# Reshaping a nanobody against a Streptomyces secreted protein

The target is a secreted protein from Streptomyces: MSAALFPLVASSVPAAALADPVPRWPLRHHGHHHHTAEEITTFLTAFYGEHGPSARDRSQRISQQLKEKQAHSPDADVVLCAQGAPRDIAVGPATVAQAAGVGWATVTTTWDSGATDTFTAYVRLDSRPIALDDVICAG

The starting nanobody, numbered sequentially rather than by an antibody scheme, is: QLQLVESGGGLVQAGGSLRLSCTASGSVINQGWFRQGPGKEREFVAVILVFSGRTYYVDSVKGRFTISRDNAKNTLYLQMNSLKSEDTAVYYCAAEGPSSTPQRYWGKGTRVTVSS

The predicted pose of the binder on its target:
Amino acid sequence: MSAALFPLVASSVPAAALADPVPRWPLRHHGHHHHTAEEITTFLTAFYGEHGPSARDRSQRISQQLKEKQAHSPDADVVLCAQGAPRDIAVGPATVAQAAGVGWATVTTTWDSGATDTFTAYVRLDSRPIALDDVICAG
Amino acid sequence: QLQLVESGGGLVQAGGSLRLSCTASGSVINQGWFRQGPGKEREFVAVILVFSGRTYYVDSVKGRFTISRDNAKNTLYLQMNSLKSEDTAVYYCAAEGPSSTPQRYWGKGTRVTVSS
């Protein structure tokens, strides 16, 4: 049985008050092409299209992990964060984090009701061919 | 604001094991651990890149510590084995979220004390 001692001296130093470095990553030098933000934006725009990706693109241009995520969610489309096809899709400009090996873009869907939703689409920078790796829904 | 909540610290005898956890309140692209021992500067311990799964460790913990994630729970773990007195520190979870402006977020820390 442990005694609960409270040496708590009140946390006083927020990380923002100290100029802490971001964890450093070795740069990749394997000859692998890392996708640029422009390449990711172009890919995602074509992949999502106007009303969602084709069955062929769902088969060929998403990661195995995302296919498994979809298989475990039979009542929802995990790629679109929805249960149907939107009226319109807009892909924002991608951001790249080279050290993390990932890029992402915000995707906005518009529905016949006039409602809009957003989600984040992720691409691994070393994917070959370039492919959607994961989607995180806003909720 | 991305929030990071650590747990799992405590008192353990040298040679023992402990597992730290850190749950993130939102999306992260990397997540890891730093530690600060008495009278020392905060030092890097380990990090995992969320999408590739690649991990990196400071040399002093290689072979003894294992970093991992449960992506469904958005929770980072640090399994610490073969603990030594020099591992005594406050362990801080750190992460970056997907943002156009890089920013590291920190947890409040969890204390690990290794007694001989």

All structures and effects on binding described here are plausible computational estimates, not measurements.

## 1. Ser52→Gln and Arg104→Met

The first mutant replaces binder Ser52 and Arg104, whose contacts are unknown because the starting design cannot be reliably placed on the target. The mutant is predicted to bind more avidly than the start, and becomes the current lead.

A defined complex emerges: Gln52 hydrogen-bonds to the backbone of target Gly101, and Met104 rests against target Trp25. Glutamine's longer reach and methionine's suitability for aromatic surfaces may both help, but their contributions cannot be separated.

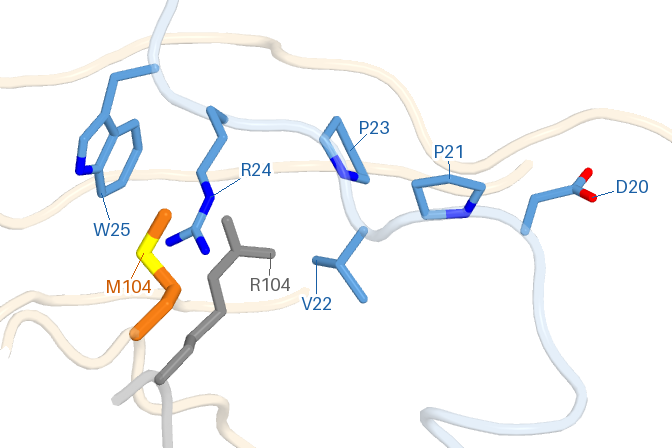
Arg104→Met near target Pro23, Arg24 and Trp25, with the old side chain gray, the new one orange and target residues blue. Dashes in these pictures mark polar contacts in a single prediction; only those that persist from model to model count as bonds in the text.

## 2. Phe51→Lys

Binder Phe51 lies against target Val102 and Tyr122. With lysine here, the prediction is a far worse binder, so phenylalanine stays.

The mutant has no dependable binding mode. A flexible, charged chain is probably a poor substitute for a ring covering two hydrophobic strand residues.

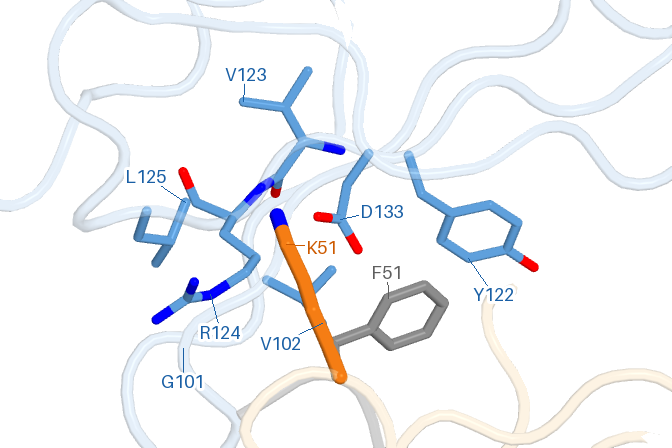
Phe51→Lys, overlaid on the lead's pose, near target Val102, Tyr122 and Arg124.

## 3. Gln52→Ser and Met104→Pro

Binder Gln52 bonds to the backbone of target Gly101, while Met104 touches target Trp25. The computed verdict on replacing both is strongly destabilizing for binding, and the lead is unchanged.

No clear complex forms. Serine may be too short for the hydrogen bond, and proline may distort the binder's backbone; either could account for the loss.

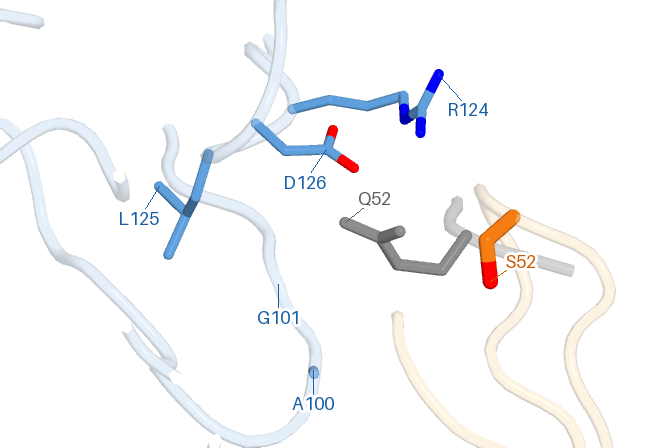
Gln52→Ser, overlaid on the lead's pose, near target Gly101 and Asp126.

## 4. Gln31→Met and Thr101→Pro

Binder Gln31 only grazes target Trp25, and binder Thr101 has no persistent partner. The double mutant gains predicted affinity, and both replacements are carried forward.

Met31 and Pro101 engage the target no more than their predecessors. Nearby, however, the backbone of binder Pro98 now hydrogen-bonds to target Trp104, and binder Ser100 touches and bonds to target Thr95. Proline may organize this loop, although a contribution from Met31 cannot be excluded.

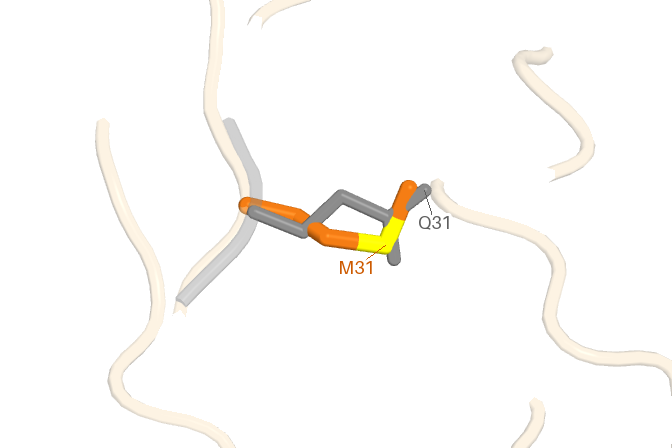
Gln31→Met, with no target residue close enough to be drawn.

## 5. Met31→Ser and Phe51→Ser

Binder Met31 brushes target Trp25, while Phe51 covers target Val102 and Tyr122. What is modeled here is serine at both positions, and it appears to impair binding severely. Neither replacement is kept.

The binder's placement becomes uncertain. Given the lysine result at position 51, loss of the ring is the likelier cause, though this mutant does not isolate it.

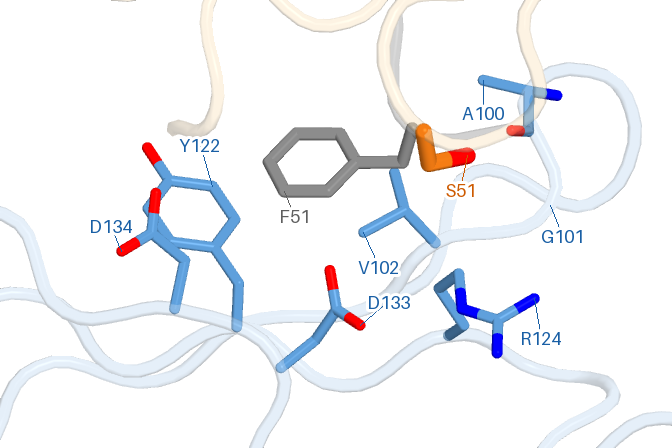
Phe51→Ser, overlaid on the lead's pose, near target Val102 and Tyr122.

## 6. Leu49→Phe

Binder Leu49 nestles against target Leu27 and Ala100. Compared with the current lead, phenylalanine produces looser predicted binding and is set aside.

The ring keeps both partners and adds target Ala99. Elsewhere, binder Gln52 meets target Ala100 but loses its hydrogen bond to Gly101, binder Glu96 loses its bond to target Trp25, and binder Tyr56 leaves target Leu27. The extra bulk seems to push neighboring interactions out of register.

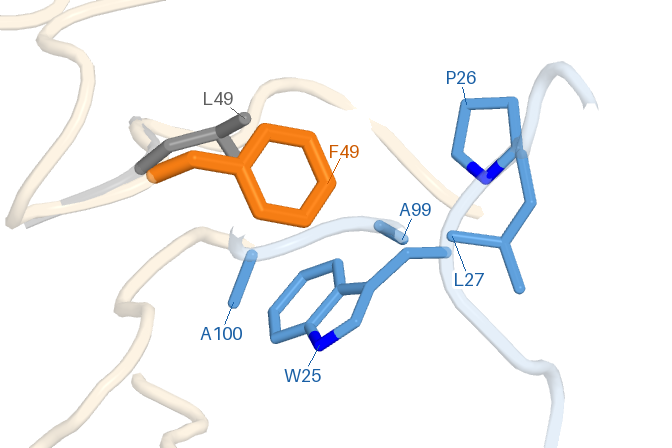
Leu49→Phe beside target Leu27, Ala99 and Ala100.

## 7. Asn30→Tyr

Binder Asn30 touches target Trp25 and hydrogen-bonds to it. The tyrosine mutant is expected to bind far less avidly than the current lead, which stands.

No trustworthy contacts can be assigned. A large, rigid ring may simply exceed the room available beside the target's tryptophan.

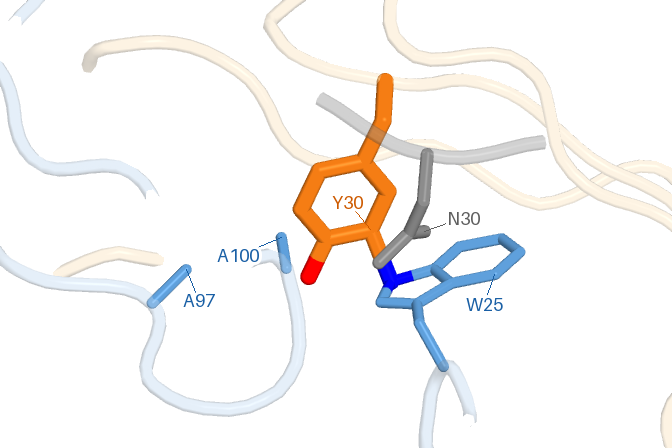
Asn30→Tyr near target Trp25, Ala97 and Ala100.

## 8. Ile29→Phe and Pro102→Ser

Binder Ile29 sits among target Ala100, Val102 and Trp104, and binder Pro102 leans on target Thr95 and Trp104. The forecast for this pair is a much worse binder, and it is dropped.

The complex loses its defined geometry. Phenylalanine may crowd a site suited to isoleucine, while serine gives up proline's rigidity and nonpolar surface. Their shares of the loss are unknown.

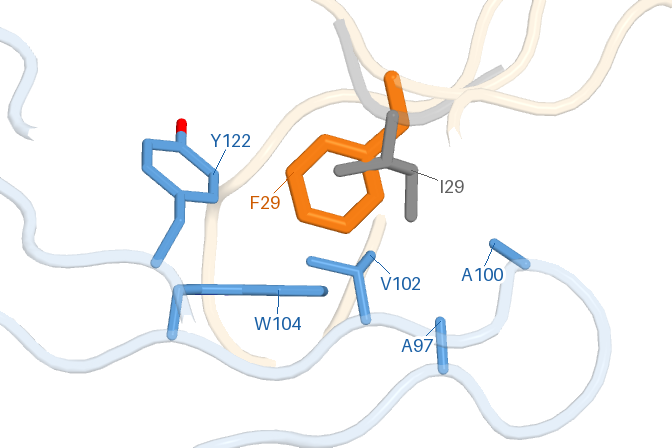
Ile29→Phe, overlaid on the lead's pose, near target Ala100, Val102 and Trp104.

## 9. Tyr56→Pro and Ser99→Asp

Binder Tyr56 contacts target Leu27, whereas Ser99 only skims target Thr95 and Trp104. Together the replacements are computed to be highly destabilizing for binding, and neither is retained.

No reliable arrangement remains. Proline removes an aromatic contact and a backbone hydrogen-bond donor, and aspartate brings charge near a largely nonpolar surface. Either might be responsible.

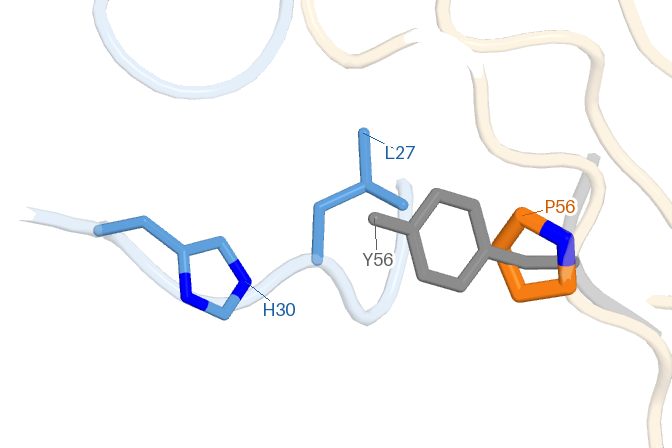
Tyr56→Pro, overlaid on the lead's pose, near target Leu27 and His30.

## 10. Ile29→Pro and Asn30→Gly

Binder Ile29 meets target Ala100, Val102 and Trp104, and its neighbor Asn30 bonds to target Trp25. This mutant loses much of its predicted affinity, so the lead holds.

It cannot be positioned with confidence. Adjacent proline and glycine probably alter the loop's path while reducing the side-chain surface offered to the target.

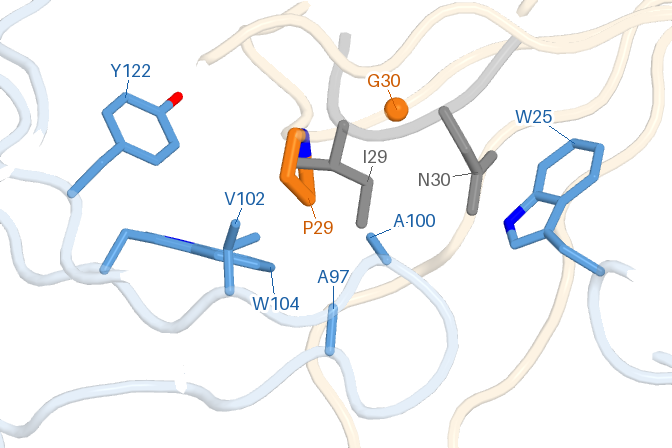
Ile29→Pro and Asn30→Gly near target Trp25, Ala100, Val102 and Trp104.

## 11. Val47→Phe

Binder Val47 abuts target Trp25. Modeling phenylalanine here appears to impair binding, and valine remains.

The ring still touches target Trp25 and also reaches Pro26, so the contacts do not explain the decline. Crowding is one possibility.

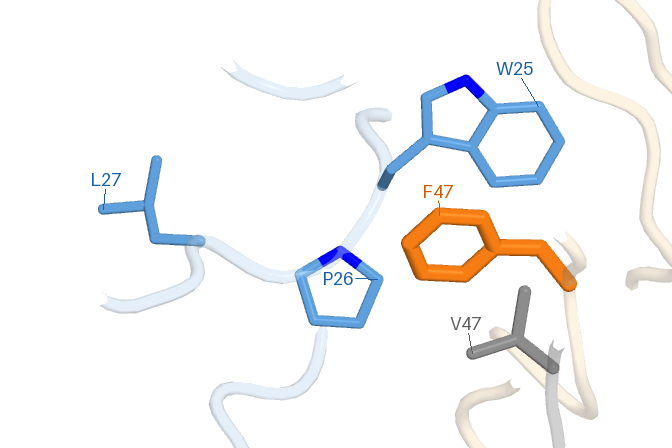
Val47→Phe beside target Trp25, Pro26 and Leu27.

## 12. Pro98→Ile and Pro102→Gly

Binder Pro98 lies against target Trp104 and Tyr122, its backbone bonding to the former, while binder Pro102 touches target Thr95 and Trp104. Relative to the current lead, replacing both is expected to produce far looser binding. The prolines stay.

The mutant finds no settled orientation. Removing two rings that restrain the backbone plausibly leaves the loop too mobile to fit around the target's tryptophan.

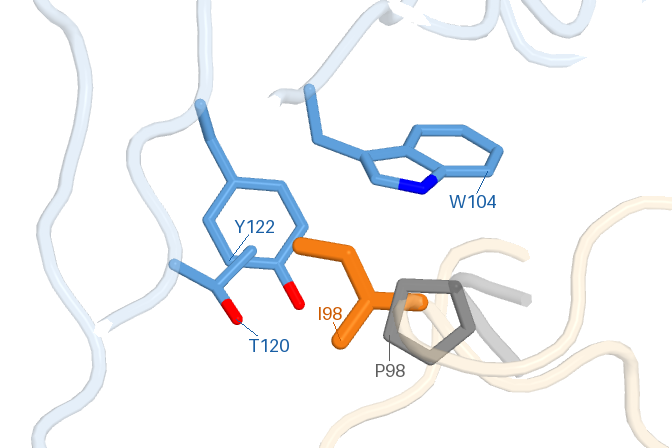
Pro98→Ile, overlaid on the lead's pose, near target Trp104, Thr120 and Tyr122.

## 13. Ser99→Tyr

Binder Ser99 makes only glancing contact with target Thr95 and Trp104. The tyrosine mutant is predicted to bind about as well as the current lead, and is not adopted.

Tyr99 is just as peripheral, although binder Phe34 gains a contact with target Arg24. The tyrosine ring presumably points away from the interface, where its size matters little.

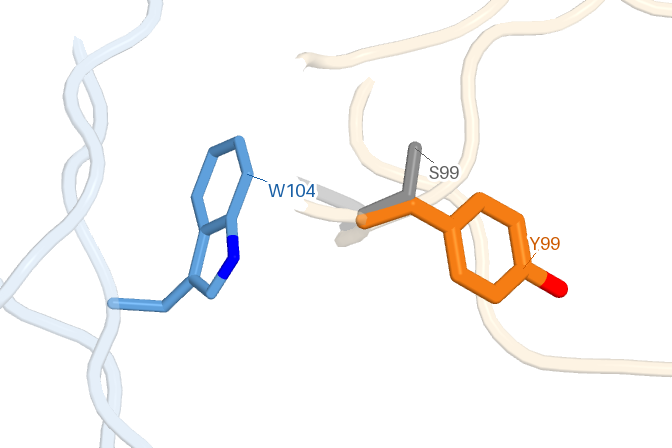
Ser99→Tyr near target Trp104.

## 14. Asn30→Leu

Binder Asn30 offers target Trp25 both surface contact and a hydrogen bond. With leucine, the prediction is a far better binder, which becomes the current lead.

Leu30 forfeits the bond but spans target Trp25, Leu27 and Ala100. Binder Phe34 also gains target Arg24, and binder Val47 gains target Leu27. Leucine resembles asparagine in shape, so it probably fills this hydrophobic site without tyrosine's bulk or the cost of stripping water from an amide.

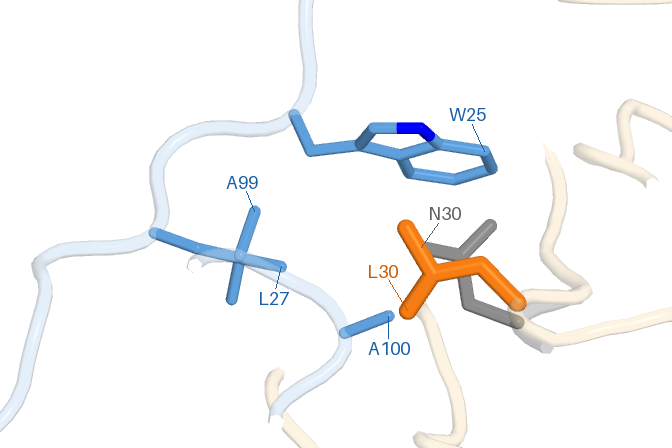
Asn30→Leu among target Trp25, Leu27, Ala99 and Ala100.

## 15. Gly97→Asn

Binder Gly97 has no lasting contact with the target. The computed verdict on asparagine is stabilizing for binding, and it joins the lead.

Asn97 has no regular partner either, so contacts leave the gain unexplained. Replacing a flexible glycine may steady the loop next to binder Pro98.

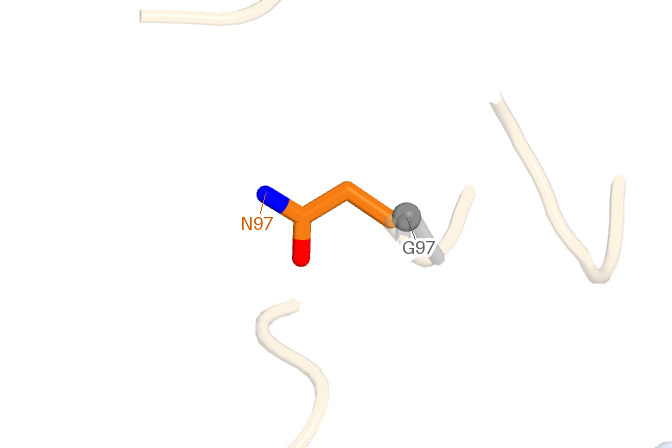
Gly97→Asn, with no target residue near enough to be shown.

## 16. Ser99→Met and Ser100→Tyr

Binder Ser99 lies at the fringe of target Thr95 and Trp104, while Ser100 hydrogen-bonds to that threonine. The mutant loses predicted affinity, and both serines are kept.

Met99 only brushes target Trp104, and Tyr100 touches target Thr95 without the hydrogen bond. Since position 99 tolerates tyrosine, the missing bond is the likelier cause, though neither replacement is tested alone.

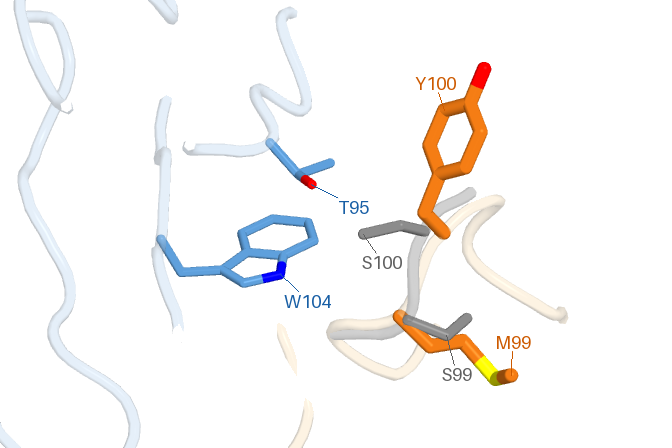
Ser99→Met and Ser100→Tyr near target Thr95 and Trp104.

## 17. Pro98→Trp and Pro102→Ile

In the current lead, both prolines touch target Trp104; Pro98 also bonds to it through the backbone and meets target Tyr122. As modeled, the two replacements appear to impair binding greatly, and the lead is unchanged.

Trp98 preserves its predecessor's interactions and adds target Val102, Thr120 and Ile136. Ile102 reaches target Thr95, Ala97 and Trp104, and binder Ser100 gains a bond to that tryptophan. Yet binder Leu49 parts from target Leu27, and binder Gln52 no longer fits closely against target Gly101 and Asp126. A bulkier, less restrained loop may gain local contact at the expense of the overall fit.

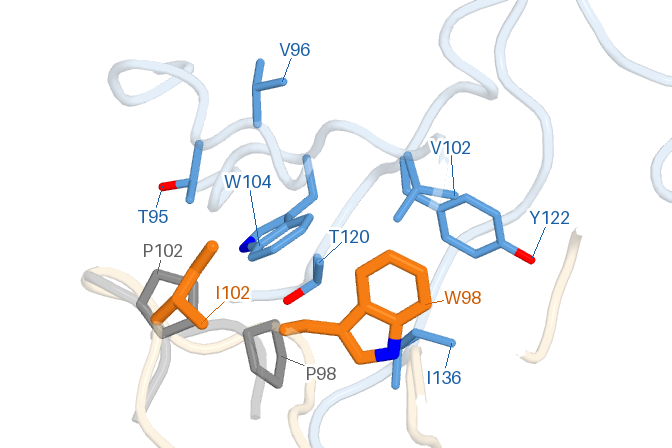
Pro98→Trp and Pro102→Ile near target Thr95, Val102, Trp104, Tyr122 and Ile136.

## What the target asks of a binder

The best design overall is mutant 15, which carries Asn30→Leu, Gln31→Met, Ser52→Gln, Gly97→Asn, Thr101→Pro and Arg104→Met. It has a confidently modeled interface and is predicted to bind far better than the start.

Its sequence is: QLQLVESGGGLVQAGGSLRLSCTASGSVILMGWFRQGPGKEREFVAVILVFQGRTYYVDSVKGRFTISRDNAKNTLYLQMNSLKSEDTAVYYCAAENPSSPPQMYWGKGTRVTVSS

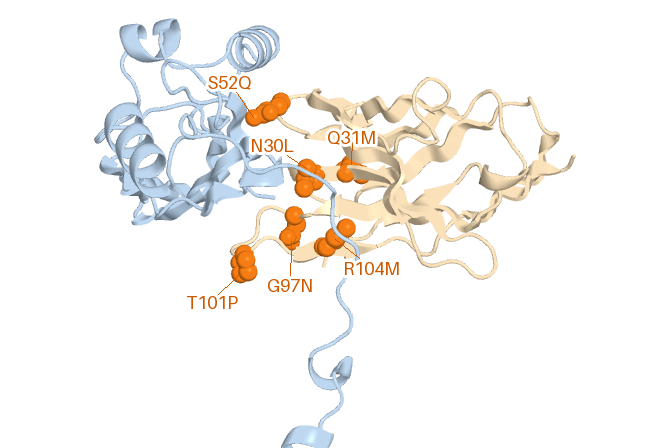
The final complex, with the target pale blue, the binder pale orange and side chains that differ from the start as orange spheres.

The predictions favor closely fitted nonpolar cover for two target regions. The loop bearing Trp25 and Leu27 takes medium-sized side chains from the binder: Leu30, Val47, Leu49 and Met104. The strand surface of Val102, Trp104 and Tyr122 takes the binder's aromatic Phe51, branched Ile29 and compact Pro98 and Pro102, although the last three, like Met104, are tested only in paired replacements.

Polar side chains appear to suit binder positions 52 and 100, where glutamine reaches the backbone of target Gly101 and serine bonds to target Thr95. The favored designs also carry Asn97 and Pro101, which may shape the binder's loop without steadily touching the target.

The predictions disfavor aromatic bulk at binder positions 30, 47 and 49, loss of the ring at 51, and joint removal of the prolines at 98 and 102. Against this target, a larger side chain that adds contacts often gives weaker predicted binding than a smaller one that fits.